The target is a hemerythrin-like domain-containing protein from Ferruginibacter: MKPFYDLTEDENNQLLLLPVYVSLQALSDGDIDKNALEAAVRFAHTKTFSCDPLLIPFYQAVDENFADTLERVFEQLPEDKIARKHIIEKELQLIGQIVSKLNQQYVHIIHQSMQSFGEHVAKAQNSVLATFVLPMPLPRLNI

The starting design is a 64-residue minibinder: MSEEEIREALKILEEIADSFIEIFEKIRRLIKKNGLEEEYEGRLKKAEDEVLEKFREIREAILQ

This is the structural model for those sequences.
């Protein structure tokens, strides 16, 4: 699926990895287990009907393979947390260069959506008992 | 409603939906921590599906 007509197929495919790497960045300070990955999958699926209408085609394309792609990318990451974070940051910088090719409306909306997406993925990993006072983690997507 | 007001309403609805998903995931983690998946996971998924369906209905109403 090619949600951004003005980009090449390869560029569109790389943009579809954005929520994958945002999820991994959001989880990178803690343990990344199957439950954390499944929570990210549920958030991504929900976006297909809850996001800004301009992003529906993007999130529908993401959702087609998100669970499998998230698992595959996570399995390829090193176990060392520092090395893991460096790879995730490098990939997000590369994808950010592709995002910058979009018109400014899409750049703005994607940035806000990914910042919110990562925040919710990170917050979902907090203990219910520990989080009645709302935790305010900083956005992990450095764009 | 203007297009801009519709977009604002949809953004508010999206933020509420995100908060509910976050709550469901936290409850799911508590259920798993206590080994209660067999007893409660089906009930939790049913409740989650019902809430999400209400969000779809509200979204449709806003877009009418």
């Amino acid at each position: 699926m090619k949600p951004f007509y003005d980009l090449t197929e390869d560029e569109n495919n790389q943009l579809l990895l954005l929520p994958v790497y945002v999820s991994l960045q959001a989880l990178s300070d803690g343990d990344i287990d199957k439950n954390a990955l499944e929570a990210a999958v549920r958030f991504a699926h929900t976006k297909t009907f809850s996001c800004d209408p301009l992003l529906i085609p993007f999130y529908q394309a993401v959702d087609e393979n998100f669970a499998d792609t998230l698992e595959r990318v996570f399995e390829q990451l090193p176990e060392d947390k520092i090395a893991r974070k460096h790879i995730i940051e490098k990939e997000l910088q590369l994808i950010g260069q592709i995002v910058s090719k979009l018109n400014q409306q899409y750049v703005h909306i994607i940035h806000q959506s990914m910042q919110s997406f990562g925040e919710h993925v990170a917050k979902a990993q907090n203990s219910v008992l520990a989080t009645f006072v709302l935790p305010m983690p900083l956005p992990r997507l450095n764009i | 409603m203007s297009e801009e007001e519709i977009r604002e309403a949809l953004k508010i609805l999206e933020e509420i939906a995100d908060s509910f998903i976050e709550i469901f995931e936290k409850i799911r983690r508590l259920i798993k921590k206590n080994g209660l998946e067999e007893e409660y996971e089906g009930r939790l998924k049913k409740a989650e599906d019902e809430v999400l369906e209400k969000f779809r209905e509200i979204r449709e109403a806003i877009l009418q």

The site is mostly helical, running from target N35 to P53 and including H120 to Q125. The binder lays helix 1 across it, while helix 2 rests on target F49. All structures and binding effects here are computed, not measured.

Problem: Judge the E14K+R56L variant: does predicted binding drop?

Solution: Yes, sharply, and no reliable pose emerges. Binder E14 forms a salt bridge with target K47, and binder R56 lies against target F49. Lysine may turn that attraction into repulsion, though either substitution could be responsible.

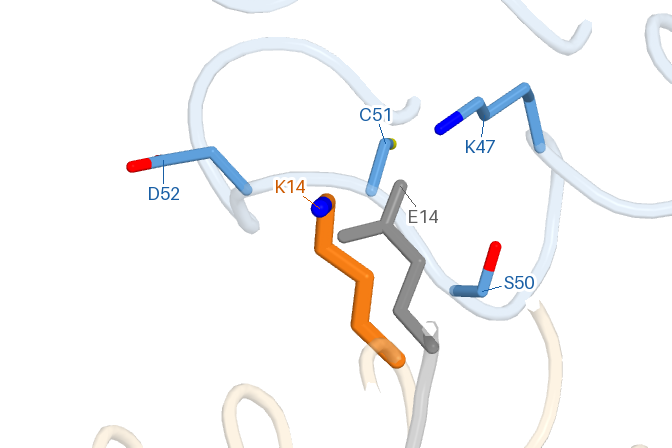
E14K near target K47, S50 and C51, with the old side chain gray, the new one orange and target residues blue. Only one of the repeated predictions is pictured each time, with dashes for its possible hydrogen bonds; only those that persist from model to model count as bonds in the text.

Problem: Is E14Y+D18F+R56I expected to enhance or reduce affinity?

Solution: It is expected to reduce it, and the placement is uncertain. Binder E14 and D18 both pair with target K47, and aromatic rings cannot replace their negative charges.

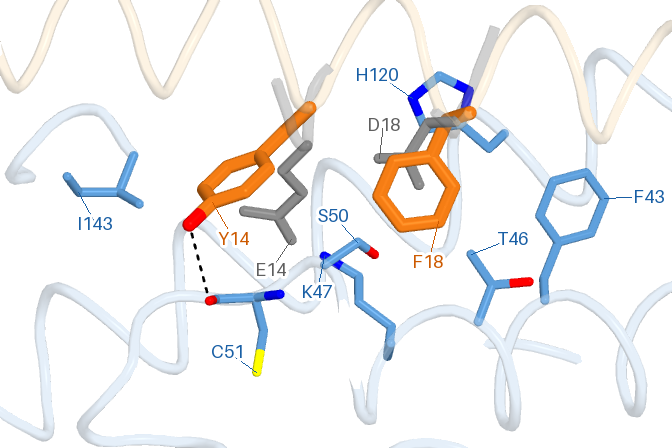
D18F and E14Y near target F43, K47 and H120.

Problem: Would R7N+D18E+I27R bind any differently from the working design?

Solution: Yes, much more weakly in the prediction, with no dependable pose. Asparagine cannot keep binder R7's salt bridge to target D52, and glutamate lengthens the acid facing target K47. Binder I27 has no steady target contact, so arginine might instead disturb the fold.

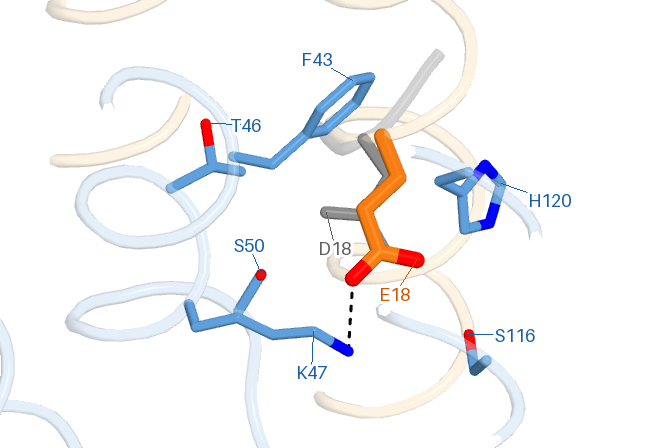
D18E near target F43, K47 and H120.

Problem: Could D18R+R59W weaken the interaction?

Solution: Yes, a large loss is predicted, and the pose is unresolved. Arginine puts a positive charge opposite target K47, while tryptophan is unlikely to reproduce binder R59's hydrogen bonds to the backbone of target F49 and C51.

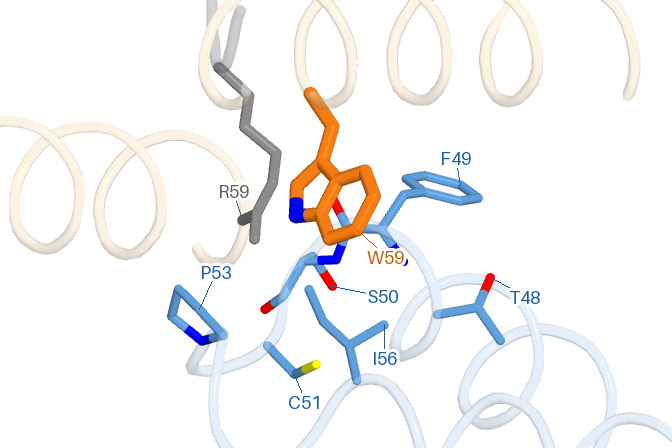
R59W near target F49, C51 and P53.

Problem: Does E14T+K32E improve affinity over the working design?

Solution: No, computed affinity is far poorer, with no trustworthy placement. Threonine removes an acidic partner of target K47, and binder K32, which touches target N35, has its charge reversed. Their effects cannot be separated.

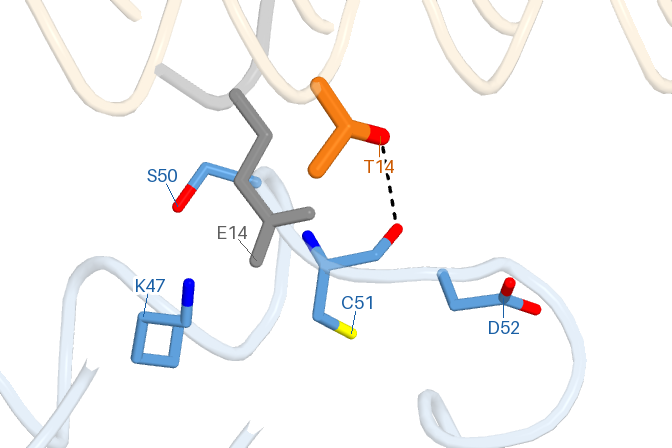
E14T near target K47, S50 and C51.

Problem: Judge the S19A variant: does modelled binding drop?

Solution: No, it holds steady. Binder S19 only grazes target H120, and alanine makes no lasting contact, so the hydroxyl seems to contribute little. The starting design remains the working design.

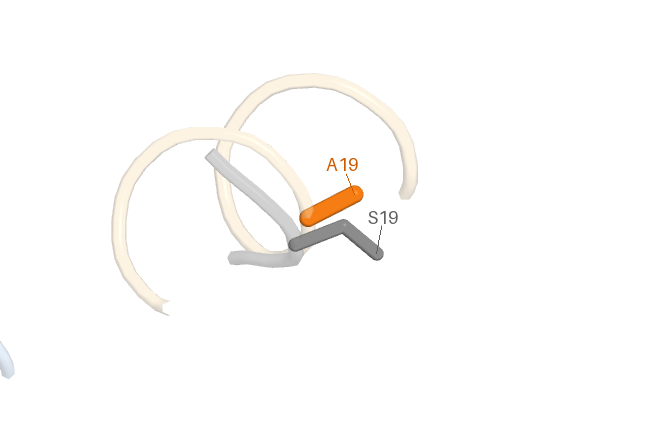
S19A, with no target residue close enough to draw.

Problem: Is E25D+I27K+K32F expected to enhance or reduce affinity?

Solution: A reduction is expected, and no pose is convincing. Binder E25 pairs with target R42 and touches target A39 and A124; the shorter aspartate may not reach them. The other two substitutions, one at the contact with target N35, could also contribute.

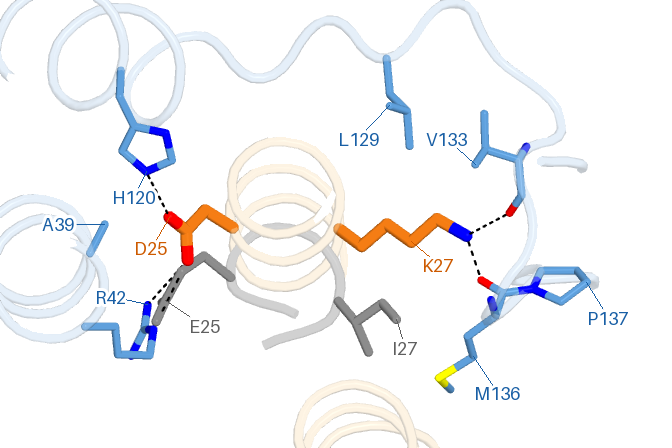
E25D and I27K with target A39, R42 and H120.

Problem: Would S19D+R29K+R56E bind any differently from the working design?

Solution: Yes, much more strongly in the model, and all three are kept. Binder D19 hydrogen-bonds to target H120, which serine only brushed. Binder K29 bonds to the backbone of target A124, where arginine engaged target Q125. Binder E56 still lies against target F49 and adds a backbone hydrogen bond to it.

Binder K11 and E14 also gain contacts with target Q112 and S113, respectively. The added polar contacts plausibly help, but no single substitution can take the credit.

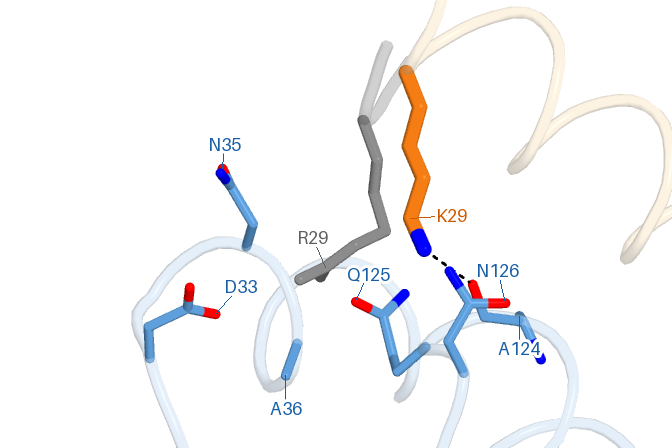
R29K near target A124, Q125 and N126.

Problem: Could D18G weaken the interaction?

Solution: Unlikely; it is predicted to strengthen it, and glycine is carried forward. Binder D18 gives up a salt bridge to target K47 and a hydrogen bond to target S116, while glycine scarcely touches target F43 and H120.

Meanwhile, binder D19 gains a backbone hydrogen bond to target H120, and binder E22 meets target F43. Removing the side chain may let the helix settle better, outweighing glycine's usual cost to helix stability.

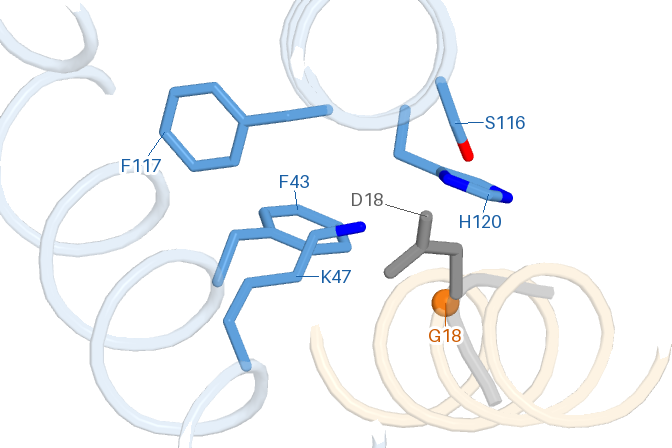
D18G near target F43, K47, S116 and H120.

Problem: Does I21Q+E48Q+E56R improve affinity over the working design?

Solution: Yes, predicted affinity is better, and the trio is kept. Binder Q21 preserves isoleucine's packing against target F43 and T46, adds a hydrogen bond to T46 and reaches target R42. Binder position 48 still only skims R42, and the restored R56 rests on target F49. The new hydrogen bond is a plausible cause, though this step does not isolate it.

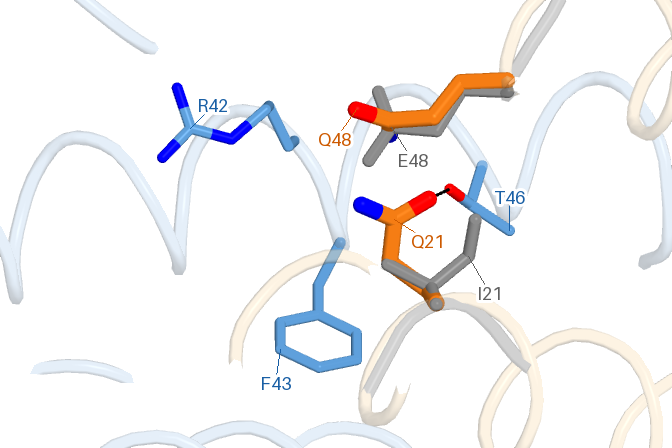
I21Q and E48Q near target R42, F43 and T46.

Problem: Judge the L10N variant: does computed binding drop?

Solution: No, it stays about level. Binder L10 touches target P53, whereas asparagine touches the neighbouring D52. The position appears tolerant, and the working design keeps leucine.

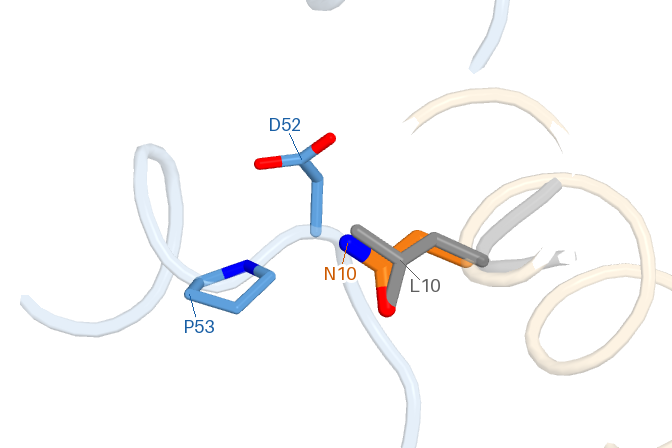
L10N beside target D52 and P53.

Problem: Is E14F+G18E expected to enhance or reduce affinity?

Solution: It is expected to reduce it greatly, leaving the pose in doubt. Phenylalanine can make neither binder E14's salt bridge to target K47 nor its hydrogen bond to target S113. Glutamate at binder position 18 does not make up for this, and may crowd the space glycine freed.

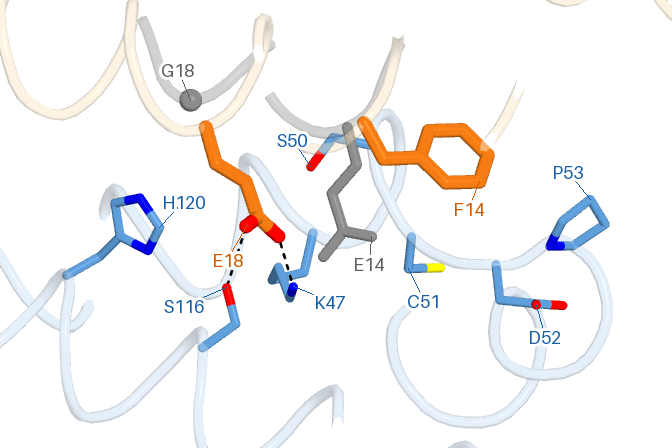
E14F and G18E near target K47, S116 and H120.

Problem: Would E22K bind any differently from the working design?

Solution: Yes, far more weakly by prediction. Binder E22 lies against target K123 and A124, but lysine finds no steady partner and the pose shifts. Binder K32 also loses a salt bridge to target E38. Repulsion from target K123 is a reasonable inference.

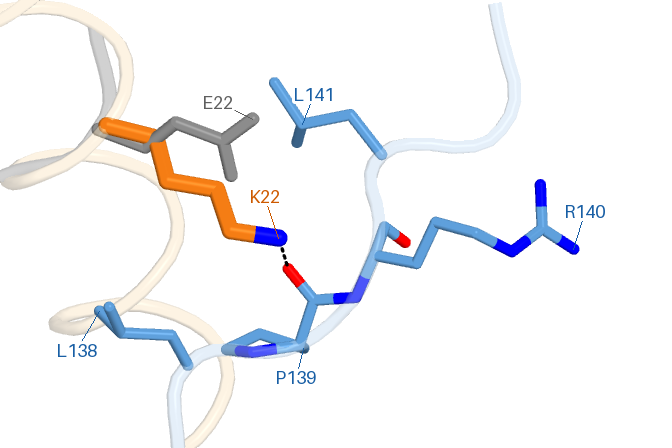
E22K with the two designs superimposed, showing target L138, P139, R140 and L141.

Problem: Could E14K weaken the interaction?

Solution: Yes, the modelled loss is large, and no reliable pose remains. Made alone, this substitution shows that binder position 14 matters in itself. Glutamate bonds to target K47 and S113, whereas lysine would set like charges together. Every replacement tried here removes the acid, suggesting that its charge anchors the helix.

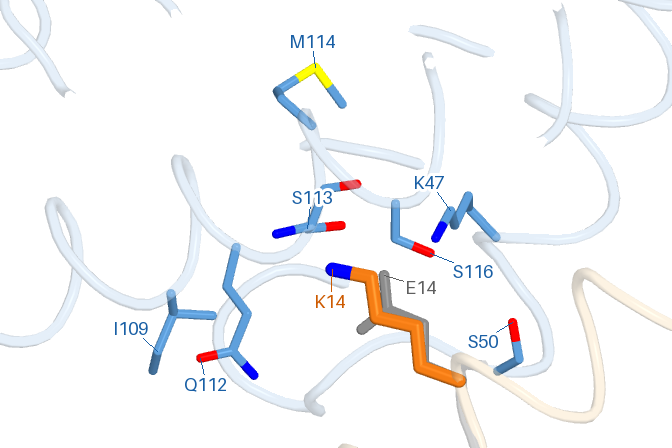
E14K with the two designs superimposed, near target K47, S50 and S113.

Problem: Does K11A+Q21R+E22D improve affinity over the working design?

Solution: No, predicted affinity is much poorer, and the placement is unclear. Alanine trims the side chain touching target Q112, and aspartate shortens the one against target K123. Arginine replaces the partner of target T46 and brings positive charge near target R42. Any of these could hurt.

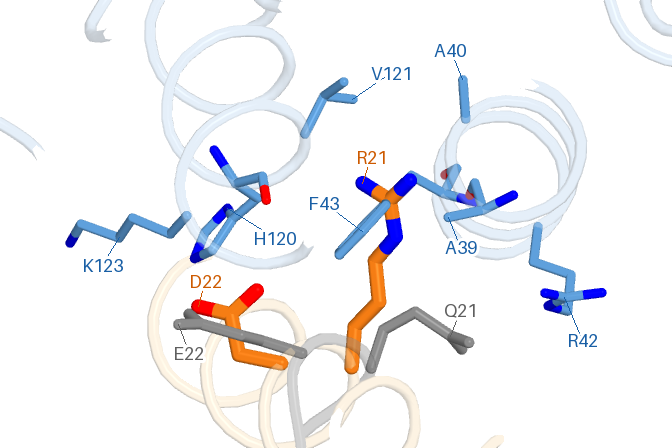
Q21R and E22D with the two designs superimposed, near target R42, F43 and K123.

Problem: Judge the E22V+L63V variant: does predicted binding drop?

Solution: No, it climbs, and both are kept. Binder V22 nestles against target F43, H120 and K123, where glutamate touched K123 and A124. Binder V63 retains leucine's contact with target P53. Position 22 evidently needs no acid, and nonpolar packing against the two rings may explain the gain, although the substitutions are tested only together.

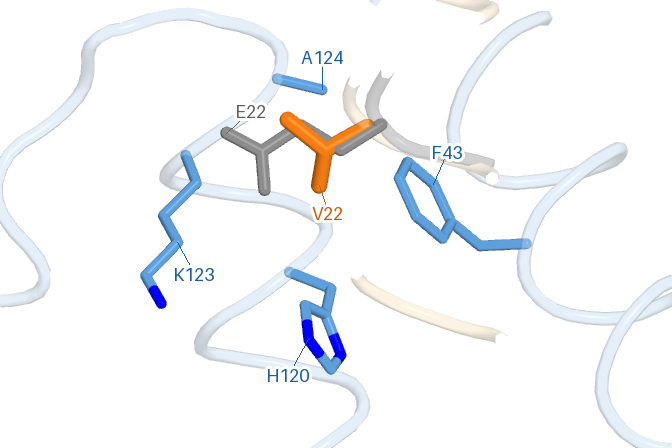
E22V near target F43, H120, K123 and A124.

Problem: Is R7F+R59L expected to enhance or reduce affinity?

Solution: It is expected to reduce it, so neither is kept. Binder F7 merely brushes target D52, forfeiting arginine's salt bridge. Binder L59 keeps only target P53, losing hydrogen bonds to the backbone of target T48 and C51 and packing on target F49 and I56. Nonpolar side chains seem poor replacements at one or both positions.

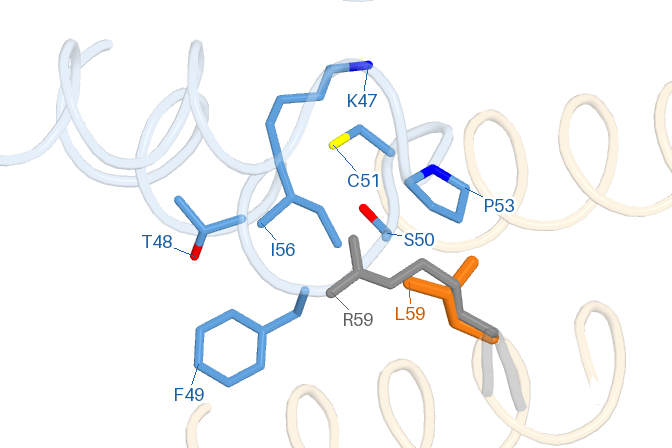
R59L near target T48, F49, C51, P53 and I56.

The best design overall carries D18G+S19D+I21Q+E22V+R29K+E48Q+L63V. It is predicted to bind far better than the start, with a confidently modelled interface: MSEEEIREALKILEEIAGDFQVIFEKIRKLIKKNGLEEEYEGRLKKAQDEVLEKFREIREAIVQ

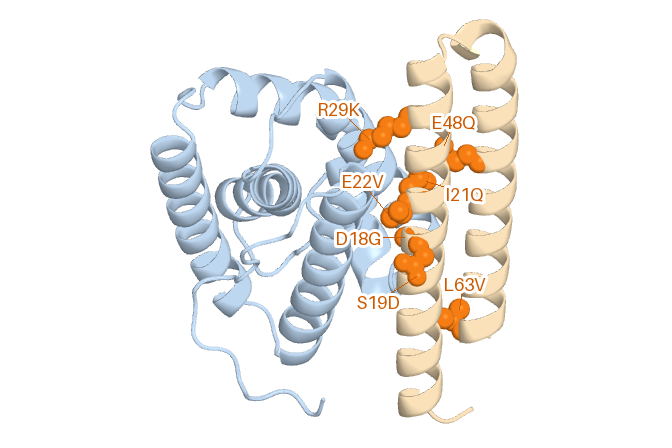
The final complex, with the target pale blue, the binder pale orange and side chains that differ from the start as orange spheres.

The predictions favor glutamate at binder position 14, paired with target K47 and S113, and glycine over aspartate at binder position 18. Results from combined substitutions also favor, less certainly, an acid at binder 19 for target H120, glutamine at binder 21 for target T46, and a small nonpolar residue at binder 22 against target F43 and H120.

The favored design retains binder E25 for target R42, binder R7 for target D52, and binder R59 for the backbone of target T48 and C51, while binder L52 and R56 cover target F49. Binder position 10 looks more forgiving. The clearest things to avoid, by these predictions, are lysine at binder 14 or 22, where it would face the target's own K47 or K123.